Student: The target is the addiction module toxin RelE from an unclassified Devosia: MIIRWTQTAQRDRDDAIDYLMEESPQAALLVDQRIDDSLPILHHHPYAGRIGRARGTRELIVPDTPYIAVYRVEGQEILILRLVHMARH
The starting nanobody, numbered sequentially along its chain, is: EVQLVESGGGLVRAGGSLRLSCAASLRLGGSISVDIGWFRQDPGKEREFVAAINSNDGSTSYPDSVKGRFTISKDNARNAVYLQMNNLKPEDTAVYYCAVKLLGRRKSGGWHYWGQGTQVTVSS

Modelled complex:
Amino acid sequence: MIIRWTQTAQRDRDDAIDYLMEESPQAALLVDQRIDDSLPILHHHPYAGRIGRARGTRELIVPDTPYIAVYRVEGQEILILRLVHMARH
Amino acid sequence: EVQLVESGGGLVRAGGSLRLSCAASLRLGGSISVDIGWFRQDPGKEREFVAAINSNDGSTSYPDSVKGRFTISKDNARNAVYLQMNNLKPEDTAVYYCAVKLLGRRKSGGWHYWGQGTQVTVSS
């Protein structure tokens, strides 16, 4: 399975990192690392996320962060659709 | 917490070479672009910039005082940065510090994280 980020999801991630950089550069780095460390589970376990709020989507909680990756399984690809903060989801 | 550990310092004769290493506790090559660099300082003086490398595009920067003698490089697999110092001179004697600056899209500023330093001494 190949993991791909939509332009929208990448913008969500960039915006989250920019916000965290203003609060705490260390928090931004840790969240970025947590995203990189958690999403690879989907290579072997594409349905590890819970069923999402939107039809046909799933949600993977990024451990030890307030962020959720919203994704869809499409053939041999995992398509990351959004990265959202739990408080706004 | 980001921790940086320098190694490879020591005593060397003028004209000799040393290679410094900087190991980081967190991966430095993710989606966040970082500059990793080296600074040096004698007691009671200001820190002097020595070298930097960007984690994403590999671009490097050096002041004239070391250009052509020092080379910075990175090894993403080992999460490490190296400073190759050739043709060392007595004026290169200092404590050398590894440093990291996180680069946001809208933010630039000072260096966020610093190592403890490693002593380099160049004898004549």

Tutor: All structures and outcomes here are computed predictions, and none is confirmed by experiment.

Student: What does R27Y+G30M+L102Y+H112N do to the starting template?

Tutor: It is predicted to be harmful. The first two edits lie in the binder's CDR1 loop and the others in CDR3. Neither design has a reliable placement on the target, so contacts cannot explain the loss.

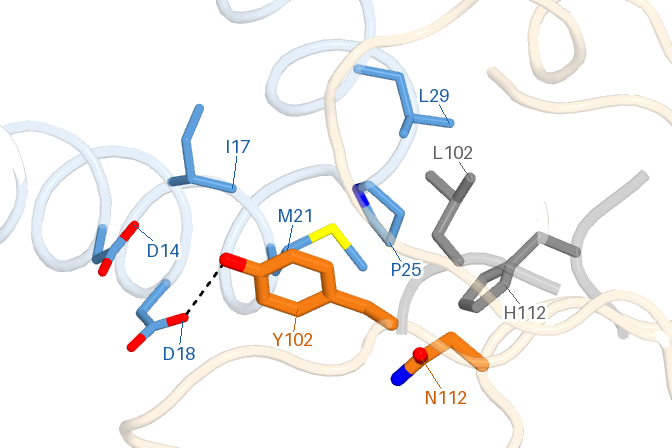
L102Y and H112N are shown with target Asp18, Met21, Pro25 and Leu29, with old side chains gray, new ones orange and target residues blue. Each close-up shows one of several predicted models, with close polar atoms joined by dashes; the discussion ignores those that don't recur across predictions.

Student: How about R27Y+I32L+L103H+R106L, in the same loops?

Tutor: This too is predicted to diminish binding. It removes two positive charges, but with the pose still uncertain, no cause can be assigned.

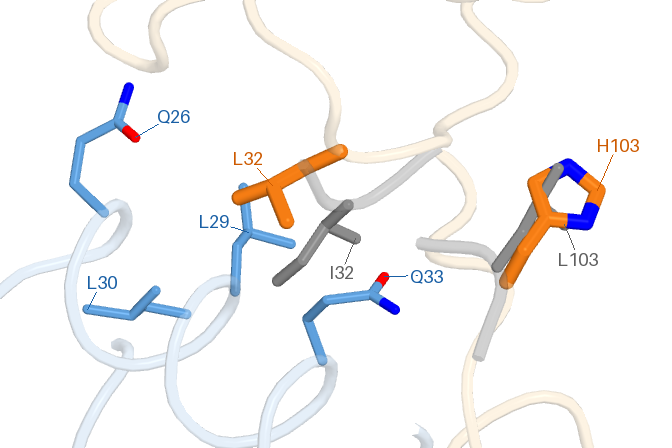
I32L and L103H appear with target Gln26, Leu29, Leu30 and Gln33, the old binder overlaid on the new pose.

Student: And S31G+G104D+R105K?

Tutor: The prediction is weaker binding. CDR1 loses a hydroxyl and CDR3 gains an acid, and there are still no dependable contacts.

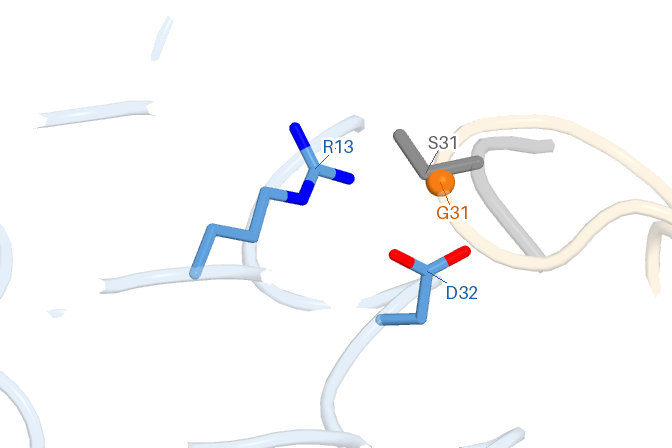
S31G is shown with target Arg13 and Asp32.

Student: What about S31D alone?

Tutor: An acid at this CDR1 position is predicted to be harmful. The single edit is responsible, though the unsettled pose hides why.

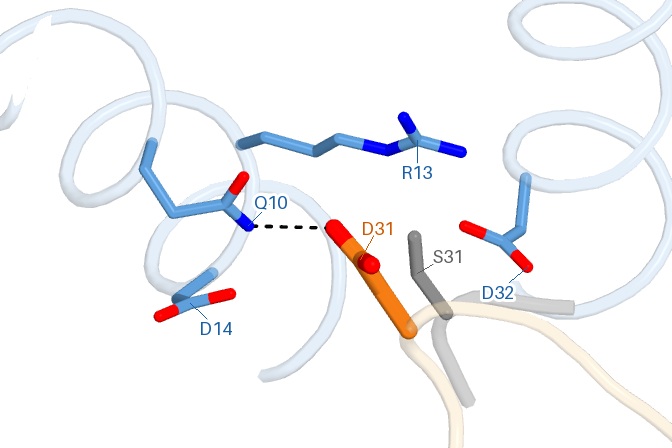
S31D is shown with target Gln10, Arg13, Asp14 and Asp32.

Student: How does R27D+G104P+R105Y+Y113D fare?

Tutor: It is expected to diminish binding. The loops become much more negative and proline restricts CDR3, but no clear interface emerges to interpret.

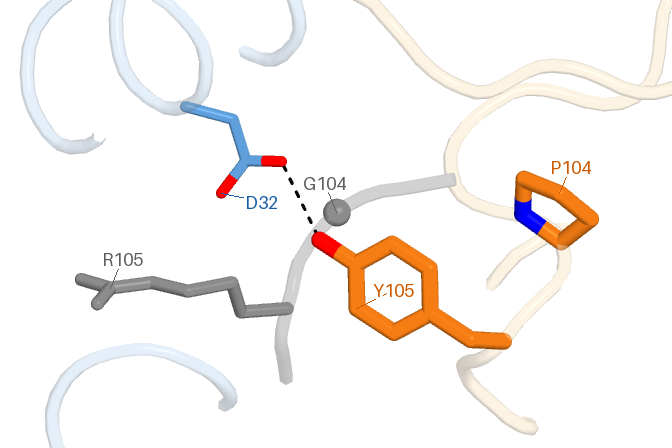
R105Y and G104P appear with target Asp32, the old binder overlaid on the new pose.

Student: What does S31P+L103P+Y113T do?

Tutor: This candidate is also predicted to be harmful. With a proline added to each loop, the placement stays uncertain, and the starting design remains the template.

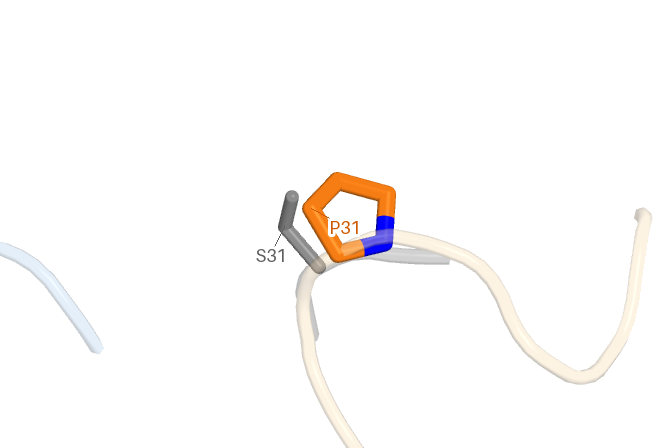
S31P is shown with the old binder overlaid on the new pose and no target residue close enough to draw.

Student: And I32L by itself?

Tutor: It is predicted to boost binding greatly, and it becomes the template. Where there was no reliable pose, binder Leu32 in CDR1 now rests against target Ala28, Leu29 and Asp32, and its backbone hydrogen-bonds to that aspartate. Leucine branches farther from the backbone than isoleucine, which may help it fit this partly nonpolar helical surface. The same edit was in the second candidate, so a losing combination can conceal a useful edit.

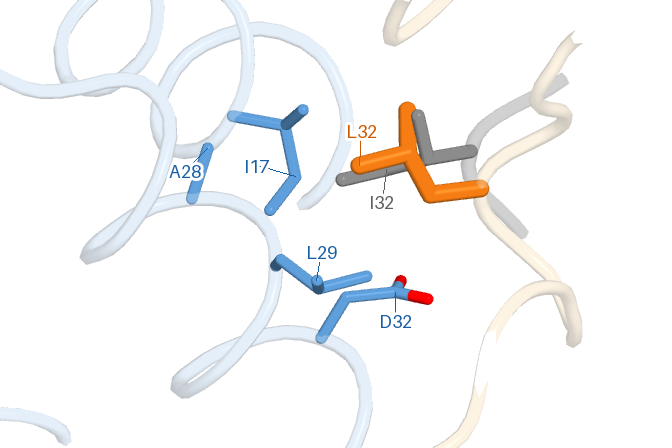
I32L is shown with target Ile17, Ala28, Leu29 and Asp32.

Student: What happens with G29S+S31D+R105G+H112D?

Tutor: Predicted binding falls sharply, and the pose becomes uncertain again. In the template, binder Ser31 hydrogen-bonds to target Arg13 and Asp36, and binder Arg105 forms salt bridges with target Asp15 and Asp18. Binder His112 lies against target Pro25, while binder Gly29 grazes target Gln33. Removing a positive charge and adding two acids plausibly clashes with this acidic face, though no edit is isolated.

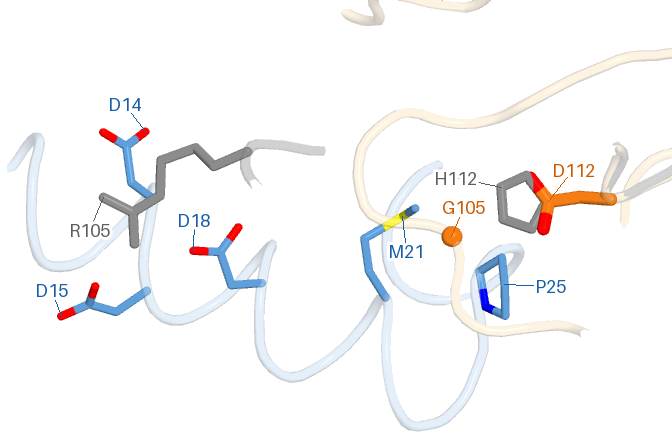
R105G and H112D appear with target Asp14, Asp15, Asp18 and Pro25, the candidate overlaid on the template's pose.

Student: What about G29S+G30S+L32I+H112M?

Tutor: That is predicted to be helpful, and all four edits enter the template. The two binder glycines hardly touched the target. Now Ser29 hydrogen-bonds to target Asp32, and Ser30 to target Asp32 and Asp36, partly through its backbone. Small hydrogen-bond donors suit such carboxylates. Binder Ile32 lacks leucine's backbone bond but also reaches target Ile17 and Met21, and binder Met112 touches target Gln26 as well as Pro25. Elsewhere, binder Arg106 gains a salt bridge to target Asp15, while a few other contacts disappear.

Position 32 is back to its starting residue, so isoleucine evidently works with these neighbors. The credit belongs to the combination.

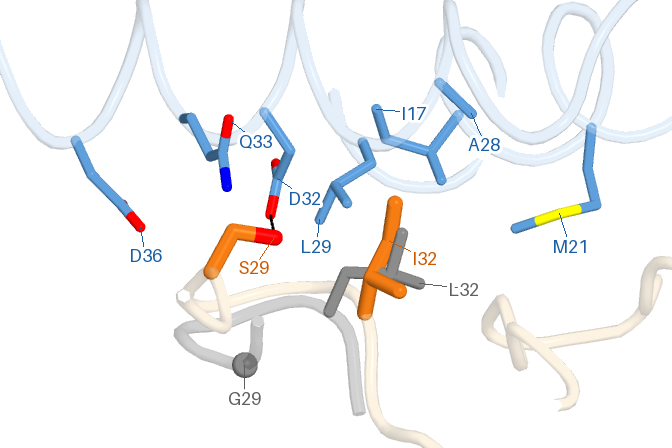
L32I and G29S are shown with target Ile17, Met21, Ala28, Leu29, Asp32 and Gln33.

Student: How does S29T+S30Y+R106K compare?

Tutor: It is predicted to diminish binding, so the template stays. Binder Thr29 keeps serine's contacts. Binder Tyr30 reaches target Gln10 and Arg13, but of serine's hydrogen bonds it retains only the backbone one to target Asp36. Binder Lys106 bridges only to target Asp18, whereas arginine's broader charged group also engaged Asp15. The weakened hold on the aspartates may outweigh the new contacts.

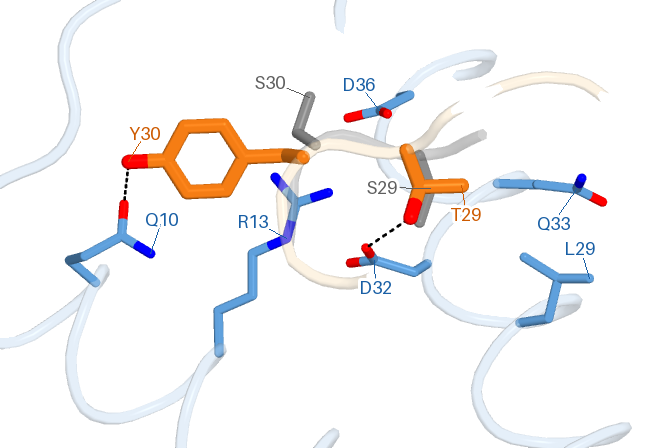
S30Y and S29T are shown with target Gln10, Arg13, Asp32, Gln33 and Asp36.

Student: And I32T?

Tutor: This single edit is predicted to be very harmful. Binder Ile32 sat against target Ile17, Met21, Ala28, Leu29 and Asp32, and with threonine no reliable pose remains. Threonine branches similarly but is smaller and polar, which suggests the patch needs nonpolar bulk.

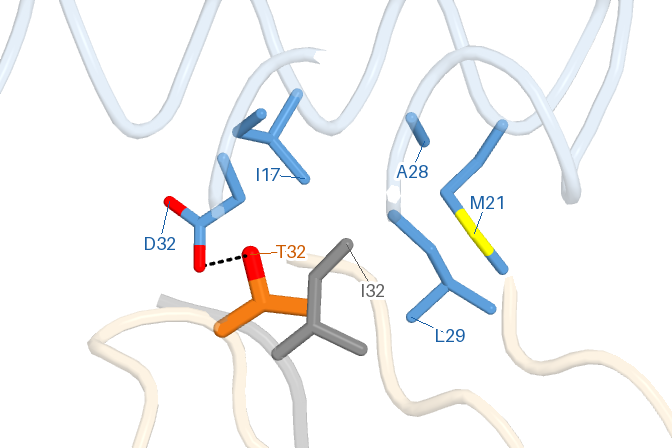
I32T is shown with target Ile17, Met21, Ala28, Leu29 and Asp32.

Student: What does S55W+G104T+K107R do?

Tutor: A boost in binding is predicted, and these edits are carried forward. Binder Gly104 only brushed the target, whereas Thr104 hydrogen-bonds to target Asp18 and packs against Met21, a natural use of its hydroxyl and methyl groups. Binder Arg107 keeps lysine's contacts, including the salt bridge to target Glu22. Position 55 in CDR2 makes no consistent contact either way, and binder Ile32 lets go of target Met21 and Asp32. Thr104 offers the most visible explanation, but it is not tested alone.

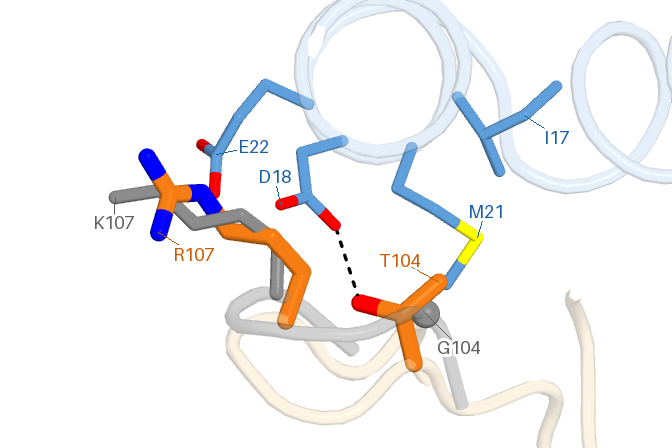
K107R and G104T are shown with target Ile17, Asp18, Met21 and Glu22.

Student: How about L103V+G109S+M112L in CDR3?

Tutor: It is predicted to be harmless, with no real gain, so the template stays. Binder Val103 loses leucine's faint touch on target Met21. Binder Ser109 settles against target Pro25, which glycine only skimmed, and binder Leu112 keeps Pro25 but loses Gln26. These small changes may cancel or simply matter little.

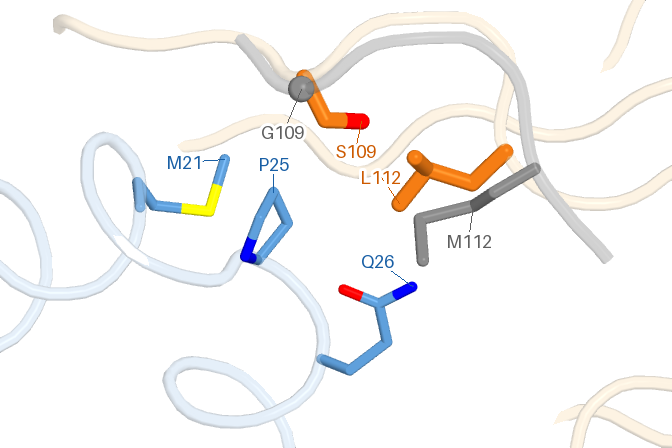
M112L and G109S are shown with target Met21, Pro25 and Gln26.

Student: And S33T+L103V+G109S?

Tutor: Predicted binding is about the same, and nothing is carried forward. The two CDR3 edits repeat their contact changes, while binder position 33 in CDR1 has no lasting contact as either residue.

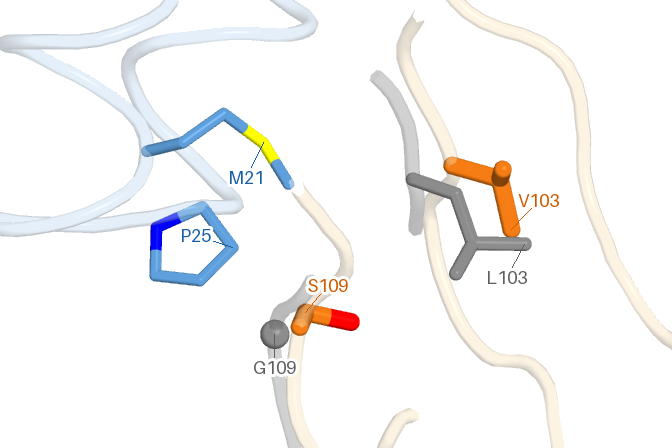
G109S and L103V are shown with target Met21 and Pro25.

Student: What happens with I32E?

Tutor: It is predicted to diminish binding severely. Binder Ile32 packed against target Ile17, Ala28 and Leu29, and glutamate leaves no dependable pose. A charge on a nonpolar patch flanked by acids is probably costly. As with threonine, a polar side chain seems a poor fit here.

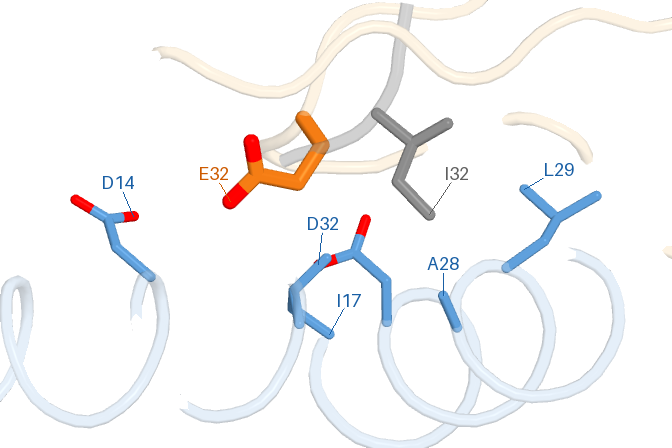
I32E is shown with target Asp14, Ile17, Ala28, Leu29 and Asp32.

Student: What about S33T alone?

Tutor: It is predicted to be harmless but no help, and the template stays. Neither side chain steadily touches the target, so the extra methyl likely has little to do.

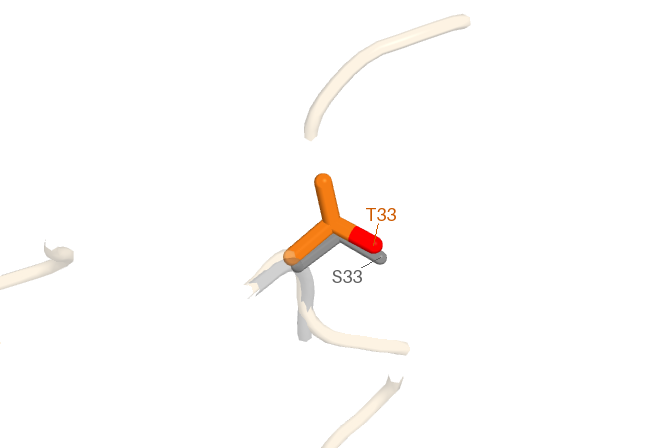
S33T is shown with no target residue close enough to draw.

Student: Which design is best overall?

Tutor: The template carrying G29S+G30S+S55W+G104T+K107R+H112M is best, with a confidently modelled interface and far better predicted binding than the start. Its sequence is: EVQLVESGGGLVRAGGSLRLSCAASLRLSSSISVDIGWFRQDPGKEREFVAAINWNDGSTSYPDSVKGRFTISKDNARNAVYLQMNNLKPEDTAVYYCAVKLLTRRRSGGWMYWGQGTQVTVSS

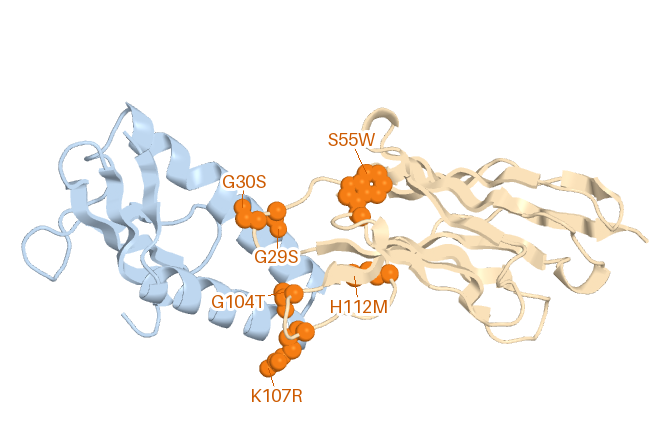
The whole final complex is shown with the target pale blue, the binder pale orange and side chains that differ from the start as orange spheres.

Student: So what does this target want from a binder?

Tutor: The predictions favor covering its nonpolar helical patch and complementing the surrounding acids. The best evidence is for an aliphatic side chain at binder position 32, isoleucine or leucine depending on context, against target Ile17, Ala28 and Leu29. Binder Leu102 and Met112 extend the packing over target Met21, Pro25 and Gln26.

Around that patch, the favored design has small hydroxyl side chains: binder Ser29, Ser30 and Ser31 toward target Asp32, Asp36 and Arg13, and binder Thr104 toward target Asp18. Positive charges complete it, with binder Arg27 pairing with target Asp37, Arg106 with Asp15 and Asp18, and Arg107 with Glu22.

Binder positions 33, 103 and 109 tolerate the modest edits tried. The predictions argue against a polar or charged residue at binder position 32 and, less directly, against adding acids to these loops or removing their arginines.